# Nanobody substitutions against sigma-70 region 2

The target is sigma-70 region 2 from Sphingobacterium nematocida: MIVKTNMPTTIDTYWDKFLNGDKFAFEQIYRSLVPQLYEYGMRHYKDETLVRDAIQDVFVKFWESRAKLKNITSPKHYLLVAMKKRP

The starting binder is a 117-residue nanobody, numbered sequentially along the chain: QVQLQESGGGLVQPGGSLRLSCAASGSISSIDSMGWYRQAPGKQREPVAISLLGRLLFYAEPVKGRFTISRDNAQNKVYLQMNSLKPEDTAVYYCWLGEHPFEPPSWGQGTQVTVSS

The predicted pose of the binder on its target:
């Protein structure tokens, strides 16, 4: 069995910079998570326009609320919960 | 896959203005993320102006107040208006578009901007 090394994720790499308002870090986090949110949204809504609107909204709020996110354990889970709570 | 062509670069004196254009080969109406990066000699490519998620507009600190990004969906173009140019703005400027959530962004080949007396 080949032992895998633990590699930092894109989110791990850019998280502190994102919290401090680094826009490039936010872009990297956004790009790493969008495919998963898109897959979730398409399974739930089955309407690409609604899914894209939802992704835009949750990520805009994610950026705007970044000062409150210092202690969250999973940005992915946070965003998926935000997607679920939309009408 | 969208192809991108930058234009509008050139030689300009300090204090001058240039307007860069980025022509896309197809519709950009569904694209919510776009931007301009630049690469100066001996430096890494860096962000200049980024529009994300159709709503978030970021400028690098050295260009804030001098540069403006905009788009024209009818013409499938993205623009960078550059005012009050300084020698430090000398670089190759690249546009990019985030066409699809699952795909890497499309990049242009770049256009040279030189600010020199």
């Amino acid at each position: 069995m080949i032992v895998k090394t633990n590699m930092p994720t894109t989110i791990d790499t850019y998280w502190d910079k994102f919290l401090n308002g680094d826009k490039f870090a936010f872009e990297q986090i956004y790009r790493s998570l969008v495919p998963q949110l898109y897959e979730y949204g398409m399974r739930h809504y089955k309407d690409e326009t609604l899914v894209r609107d939802a992704i835009q909204d949750v990520f805009v709020k994610f950026w705007e609320s970044r000062a409150k996110l210092k202690n969250i354990t999973s940005p992915k889970h946070y965003l998926l919960v935000a997607m679920k709570k939309r009408p | 896959q969208v192809q991108l062509q930058e234009s509008g670069g050139g030689l300009v004196q300090p204090g001058g203005s240039l307007r860069l254009s980025c022509a896309a080969s197809g519709s950009i109406s569904s694209i919510d993320s776009m931007g301009w990066y630049r690469q100066a000699p001996g430096k890494q490519r860096e962000p200049v102006a980024i529009s994300l998620l159709g709503r978030l507009l970021f400028y690098a600190e050295p260009v804030k107040g001098r540069f403006t990004i905009s788009r024209d969906n009818a013409q499938n173009k993205v623009y960078l208006q550059m005012n009050s140019l300084k020698p430090e703005d000398t670089a190759v400027y690249y546009c990019w578009l985030g066409e699809h959530p699952f795909e890497p962004p499309s990049w242009g080949q770049g256009t040279q901007v030189t600010v020199s007396s």

The site is helical. The binder's CDR2 covers a hydrophobic patch formed by target Phe26, Tyr30, Phe59, Val60 and Trp63, while CDR3 reaches target Val34, Pro35 and Tyr38. Target Glu27, Arg31, Arg52 and Gln56 offer polar groups.

All structures and changes in binding described here are predictions, not measurements. Each round is compared with the parent sequence, meaning the best design so far.

## Round 1: L52Y

Binder Leu52, in CDR2, rests against target Phe26 and Glu27. Replacing it with tyrosine is computed to be unfavorable. The variant cannot be placed reliably on the target, so its contacts are unknown, but a large phenolic ring may fit this space poorly.

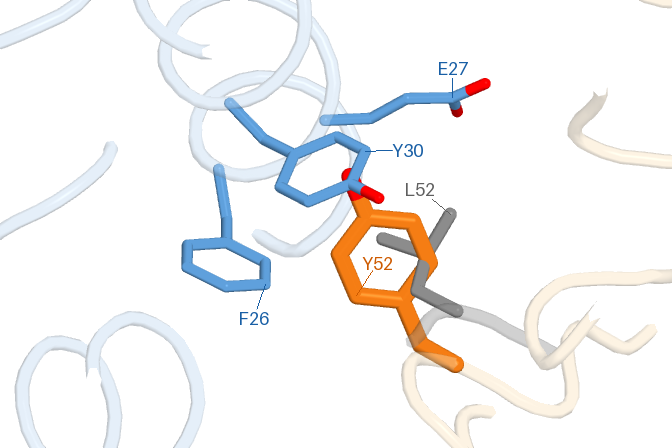
L52Y beside target Phe26, Glu27 and Tyr30, with the old side chain gray, the new one orange and target residues blue. Each close-up shows one of several predicted models, with close polar atoms joined by dashes; some don't hold up in repeat predictions, and the text doesn't count them.

## Round 2: L56A

Further along CDR2, binder Leu56 contacts target Phe26, Val60 and Trp63. Alanine here is predicted to diminish binding, and no dependable complex emerges. A methyl group probably covers too little of this hydrophobic surface.

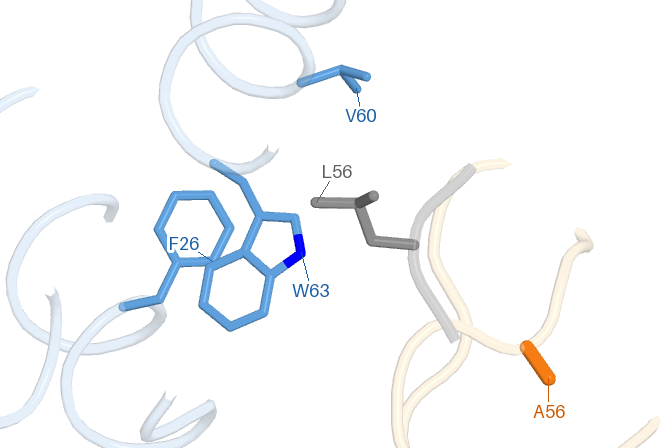
L56A with target Phe26, Val60 and Trp63.

## Round 3: L56Y

The same binder leucine, lying against target Phe26, Val60 and Trp63, now becomes tyrosine. Predicted binding is reduced, with the binder's placement uncertain. One possibility is that the hydroxyl finds no partner in these nonpolar surroundings.

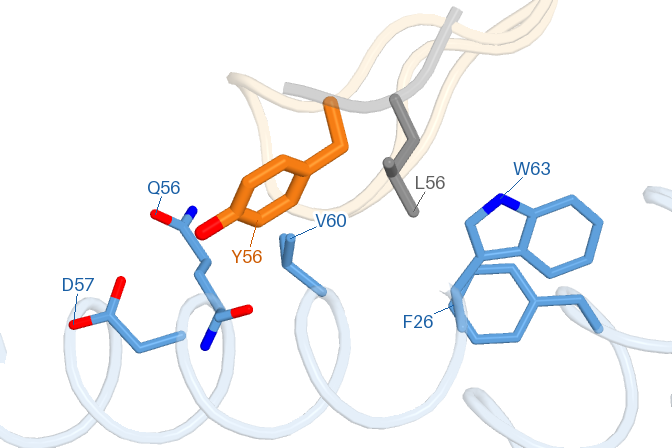
L56Y near target Phe26, Val60 and Trp63.

## Round 4: L52V

Valine replaces binder Leu52, the neighbor of target Phe26 and Glu27. The variant is expected to be a weaker binder and has no well-defined binding mode. Valine is a carbon shorter and may not reach the target. With tyrosine also disfavored, the position seems sensitive to size.

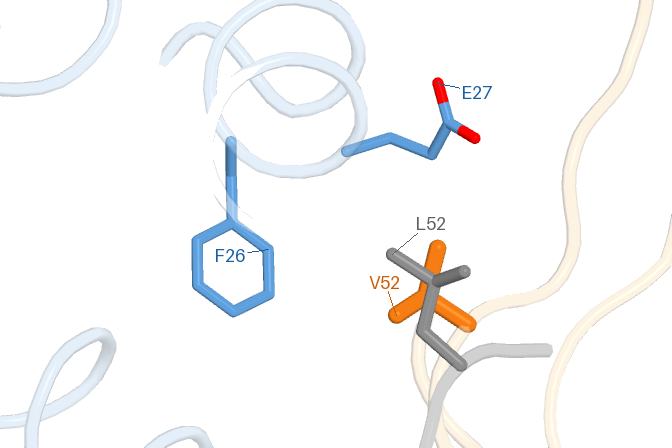
L52V next to target Phe26 and Glu27.

## Round 5: L53K

Binder Leu53 sits in the middle of the hydrophobic patch, among target Phe26, Tyr30, Gln56, Phe59 and Val60. Lysine is predicted to be deleterious. The model settles on no convincing complex, plausibly because burying a charge here means stripping away its water with little in return.

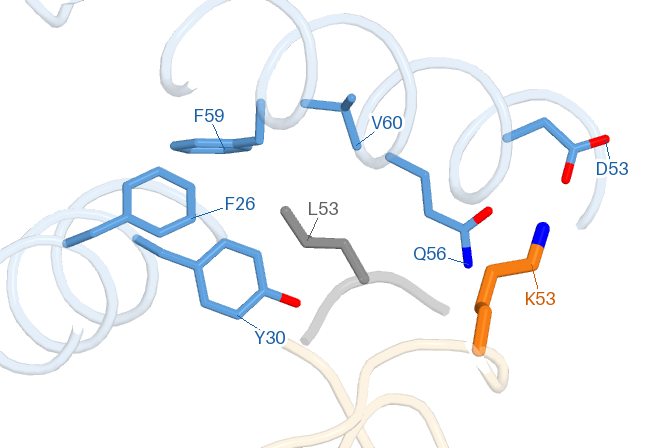
L53K among target Phe26, Tyr30, Gln56, Phe59 and Val60.

## Round 6: S30Y/S33L/F58D/P105Q

In CDR1, binder Ser30 makes a backbone hydrogen bond to target Arg52, and binder Ser33 grazes target Tyr30. Binder Phe58 contacts target Lys23, Phe26 and Trp63, while binder Pro105 meets target Arg31.

Together, the substitutions are computed to be unfavorable, and the docking is unreliable. Putting aspartate against aromatic rings is a plausible cost, but no substitution is isolated.

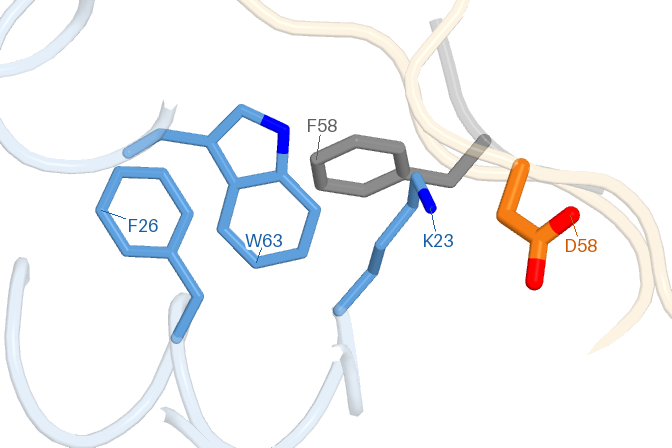
F58D with target Lys23, Phe26 and Trp63.

## Round 7: F102S

Binder Phe102, in CDR3, lies against target Pro35 and Tyr38. Serine is predicted to boost binding, and F102S enters the parent sequence.

The serine still touches target Tyr38, to which binder His100 gains a hydrogen bond. Farther away, binder Ile50 picks up target Glu27 and binder Leu52 picks up target Tyr30. Removing the ring may let the loop, and the whole nanobody, seat better.

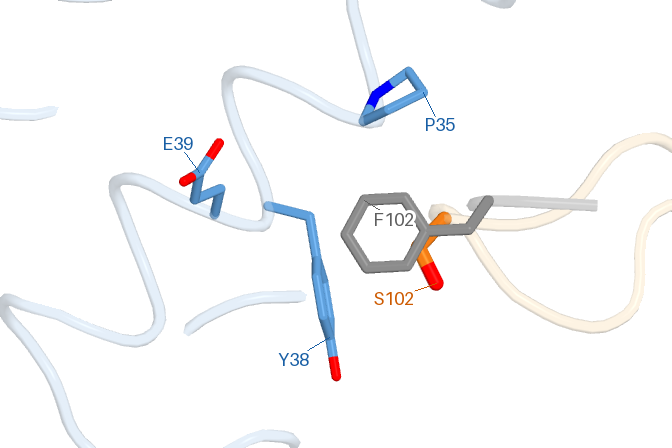
F102S near target Pro35, Tyr38 and Glu39.

## Round 8: W96R

Binder Trp96, at the base of CDR3, leans on target Glu27 in the current parent sequence. With arginine, predicted binding is reduced and no trustworthy arrangement is found. Although arginine could pair with the glutamate, it gives up the broad indole surface and may be repelled by target Arg31.

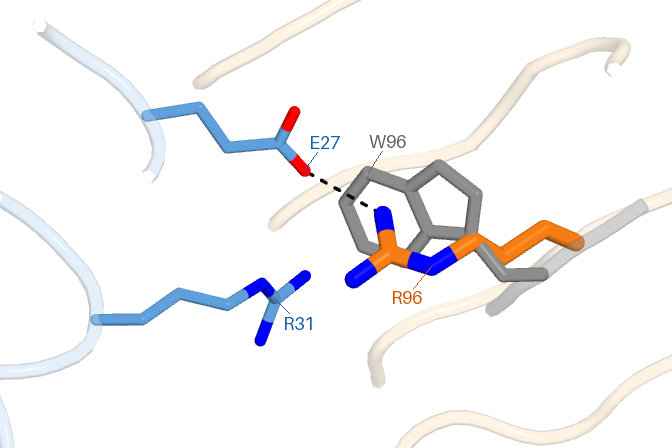
W96R beside target Glu27 and Arg31.

## Round 9: H100F/E103M/P104V/P105E

Binder His100 lies against target Tyr38 and hydrogen-bonds to it and to target Glu48. Binder Glu103 and Pro104 have no persistent target contacts, and binder Pro105 touches target Arg31. The rewritten CDR3 is predicted to be beneficial, and all four substitutions are carried forward.

Binder Phe100 now nestles among target Val34, Tyr38, Arg52 and Ile55. Binder Met103 spans target Tyr30, Arg31, Val34 and Pro35, adding a backbone hydrogen bond to that arginine. Binder Val104 only brushes target Arg31, whereas binder Glu105 forms a salt bridge with it, despite approaching the like charge of target Glu27.

Greater hydrophobic coverage and the ion pair probably outweigh losses such as binder Pro47's contact with target Phe24, though the credit cannot be divided.

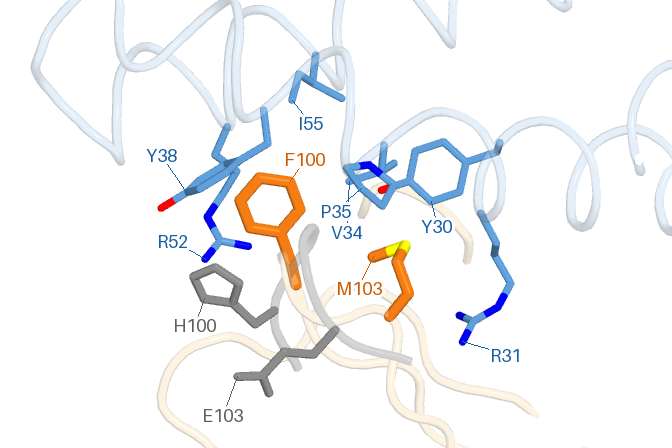
H100F and E103M with target Tyr30, Arg31, Val34, Pro35, Tyr38, Arg52 and Ile55.

## Round 10: F58M

Methionine replaces binder Phe58, which contacts target Lys23, Phe26 and Trp63. Predicted binding is essentially unchanged, so the parent sequence stays.

The methionine keeps target Lys23 but turns toward target Phe24 and Glu27. Binder Pro47 regains target Phe24, while binder Leu53 loses target Phe26. This looks like an even trade.

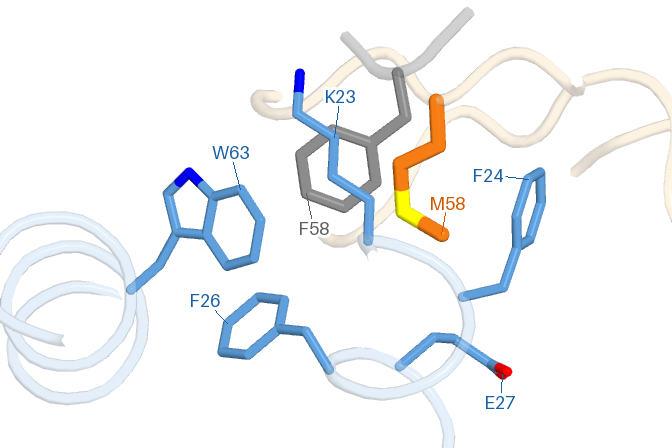
F58M among target Lys23, Phe24, Phe26, Glu27 and Trp63.

## Round 11: I31L

Binder Ile31, in CDR1, makes only glancing contact with target Arg52. Changing it to its isomer leucine is predicted to boost binding greatly, and I31L joins the parent sequence.

The leucine fits against target Arg52 and Gln56, and its backbone hydrogen-bonds to target Tyr30. Binder Ser30 gains a hydrogen bond to target Gln56, and binder Ser33 one to target Glu27. Meanwhile, binder Asp32 lets go of target Tyr30, and binder Arg55 loses its salt bridge to target Asp57. Moving the side-chain branch away from the backbone probably lets CDR1 settle where its polar groups find better partners.

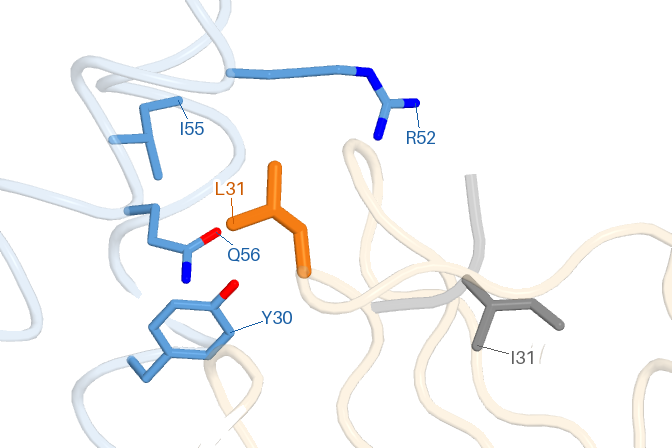
I31L with target Tyr30, Arg52, Ile55 and Gln56.

## Round 12: I50K

Binder Ile50 touches target Phe24 and Glu27. Lysine in its place is computed to be unfavorable.

It keeps both contacts and even forms a salt bridge with the glutamate, while CDR2 gains hydrophobic contacts. However, the CDR1 hydrogen bonds from binder Ser30, Leu31 and Ser33 disappear. The lysine may compete with binder Ser33 for target Glu27, costing more than the ion pair returns.

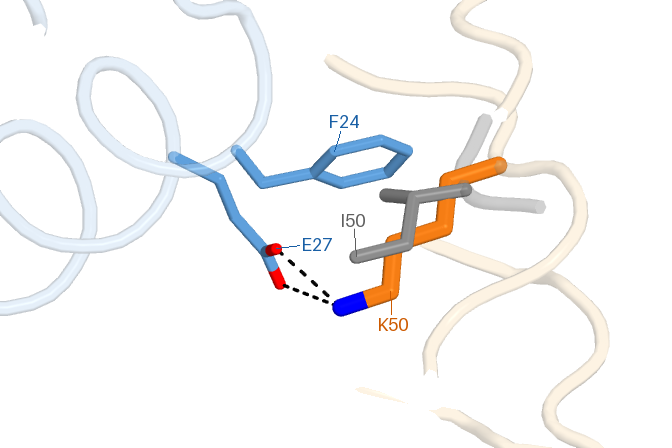
I50K next to target Phe24 and Glu27.

## Round 13: L31I/E99P/S102T/M103G

Binder Leu31 engages target Tyr30, Arg52 and Gln56. In CDR3, Glu99 has no lasting target contact, Ser102 skims target Pro35, and Met103 covers target Tyr30, Arg31, Val34 and Pro35. This variant is expected to be a much weaker binder.

Binder Ile31 still meets target Arg52 and Gln56, but its backbone hydrogen bond is gone, as are the bonds from binder Ser30 and Ser33. Binder Pro99 reaches target Arg31, while binder Thr102 and Gly103 make little or no contact. Reversing round 11 is the likeliest cause, although the CDR3 substitutions may contribute.

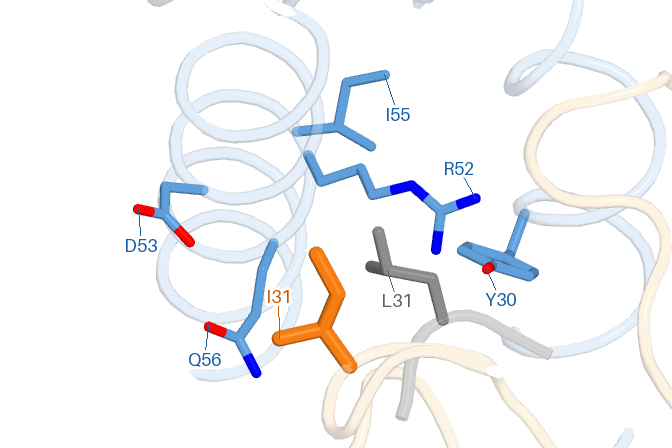
L31I near target Tyr30, Arg52 and Gln56.

## Round 14: E105Q

Binder Glu105 forms a salt bridge with target Arg31. Glutamine, similar in shape but uncharged, is predicted to be neutral and is not adopted. It scarcely reaches the arginine, suggesting that the ion pair adds little overall, perhaps because water competes for both charges.

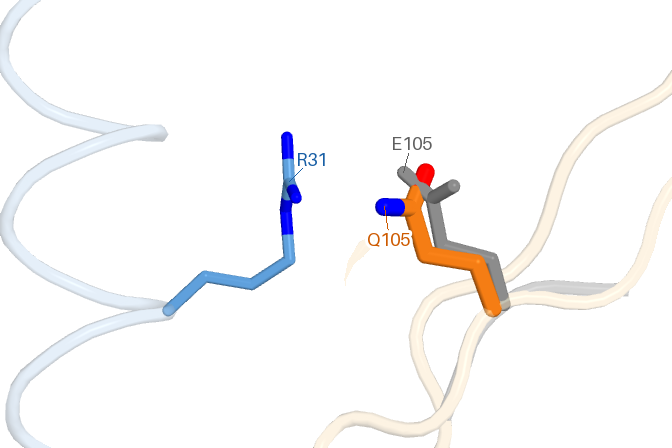
E105Q beside target Arg31.

## Round 15: L52I/S102T/M103G/V104A

Binder Leu52 now contacts target Phe26, Glu27 and Tyr30. Binder Ser102 grazes target Pro35, binder Met103 stretches from target Tyr30 to Pro35, and binder Val104 has no regular partner. Predicted binding is about the same, and the parent sequence is retained.

Binder Ile52 keeps target Phe26 and Glu27, and binder Gly103 makes a backbone hydrogen bond to target Arg31. Binder Thr102 and Ala104 remain peripheral, and binder Ser30 loses its bond to target Gln56. Unless the effects cancel, the methionine side chain is dispensable. Since S102T/M103G also appears in round 13, that round's predicted loss more likely comes from L31I or E99P.

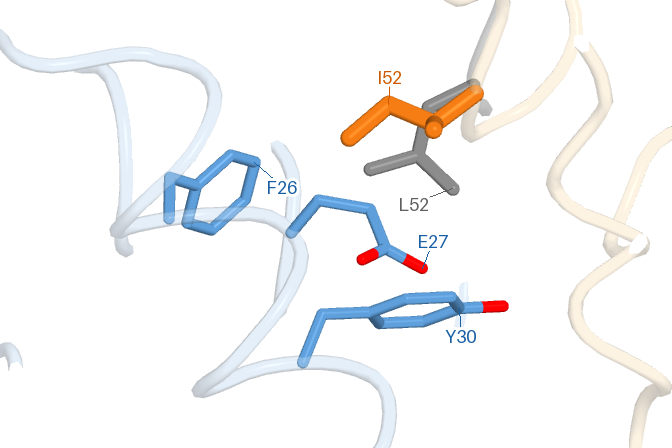
L52I with target Phe26, Glu27 and Tyr30.

## Round 16: S33Y/Y59F/P101I/E105D

Binder Ser33 hydrogen-bonds to target Glu27, and binder Tyr59 brushes target Phe24. Binder Pro101 rests on target Tyr38, and binder Glu105 pairs with target Arg31.

The combination is computed to be strongly unfavorable, with no credible placement of the binder. Tyrosine may be too bulky for the serine's spot, and losing the proline may loosen CDR3, but these effects cannot be separated.

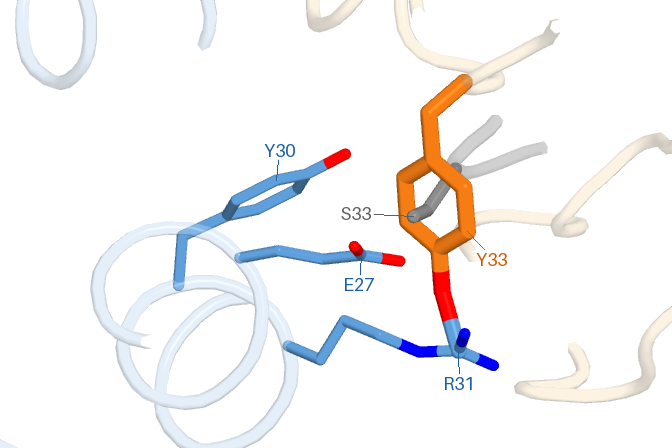
S33Y near target Glu27, Tyr30 and Arg31.

## Round 17: L56F

In the current parent sequence, binder Leu56 contacts target Trp63. Phenylalanine is predicted to be neutral, so leucine stays.

The ring touches target Val60 as well as Trp63, and binder Arg55 takes over binder Leu53's contact with that valine. A ring can apparently fit here, which points to the hydroxyl as the problem in round 3, although the parent sequence has changed since.

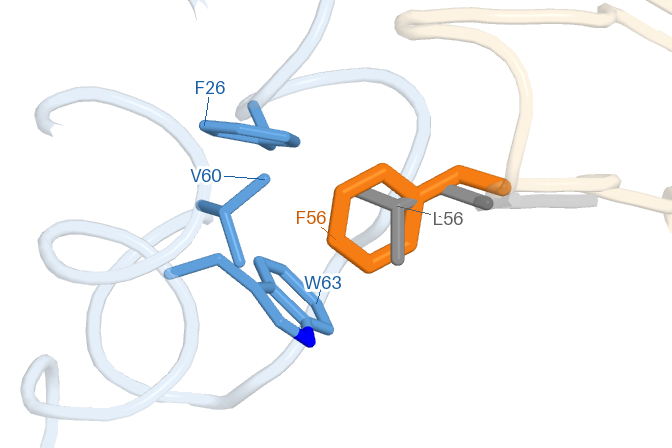
L56F with target Phe26, Val60 and Trp63.

## Round 18: L31E/L52K/L56Y/P101Y

Binder Leu31 engages target Tyr30, Arg52 and Gln56, and binder Leu52 meets target Phe26, Glu27 and Tyr30. Binder Leu56 and Pro101 touch target Trp63 and Tyr38, respectively.

Predicted binding is sharply reduced, and the complex is poorly defined. Two leucines at the interface become charged, and L56Y has already been disfavored alone, so several causes are plausible.

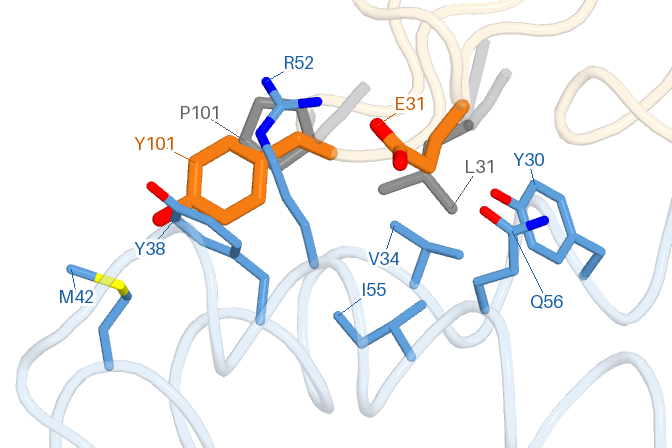
P101Y and L31E with target Tyr30, Val34, Tyr38, Arg52 and Gln56.

## Round 19: F58M

This substitution returns in a parent sequence carrying I31L, where binder Phe58 contacts target Lys23, Phe24 and Phe26. This time it is predicted to be beneficial, and it is kept.

The methionine again lies against target Lys23, Phe24 and Glu27. Binder Leu56 gains target Lys23 and Phe26, and binder Lys64 no longer approaches the like charge of target Lys23. In exchange, binder Leu52 loses target Phe26 and binder Trp96 loses target Glu27. Only I31L distinguishes this background from that of round 10, so the flexible methionine may suit the way the nanobody sits once CDR1 has shifted.

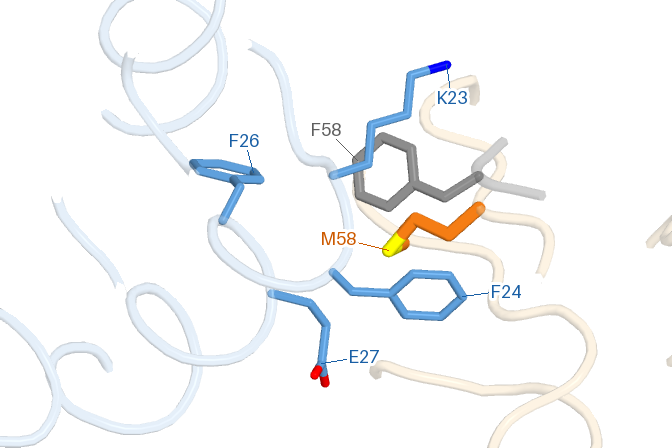
F58M among target Lys23, Phe24, Phe26 and Glu27.

## The best design overall

The best design carries I31L/F58M/H100F/F102S/E103M/P104V/P105E. It is expected to be a much stronger binder than the starting nanobody, and its interface is modelled with confidence.

Its sequence is: QVQLQESGGGLVQPGGSLRLSCAASGSISSLDSMGWYRQAPGKQREPVAISLLGRLLMYAEPVKGRFTISRDNAQNKVYLQMNSLKPEDTAVYYCWLGEFPSMVESWGQGTQVTVSS

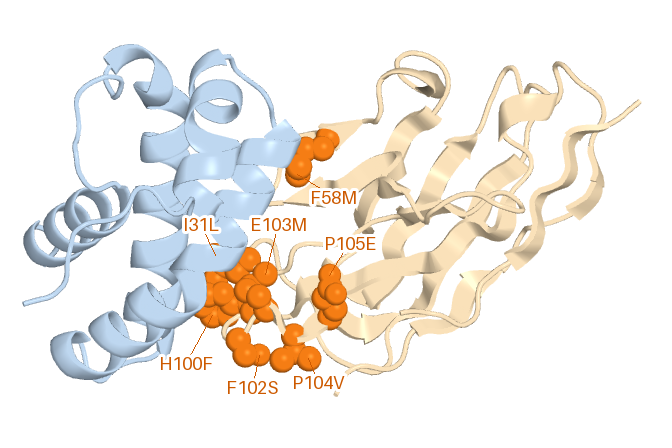
The final complex, with the target pale blue, the binder pale orange and side chains that differ from the start as orange spheres.

## What the predictions favor

The predictions favor a nonpolar CDR2 over the target's aromatic patch. Binder Leu53 fills the center, position 52 suits an aliphatic side chain of leucine's size, and position 56 takes leucine or phenylalanine. Methionine at binder position 58, against target Lys23, Phe24 and Glu27, is preferred once Leu31 is present.

In CDR1, leucine is strongly favored over isoleucine at position 31, against target Arg52 and Gln56. The best models pair it with serines at binder positions 30 and 33, which hydrogen-bond to target Gln56 and Glu27.

In CDR3, the predictions favor keeping Trp96 and prefer serine to phenylalanine at 102. Binder Phe100 covers target Val34, Tyr38 and Ile55, though its benefit is never isolated. Binder positions 103 to 105 appear more forgiving.

The substitutions to avoid are tyrosine or valine at binder position 52, alanine or tyrosine at 56, and positive charges at 50, 53 or 96. On this target, salt bridges appear to count for less in the predictions than well-fitted hydrophobic side chains and intact CDR1 hydrogen bonds.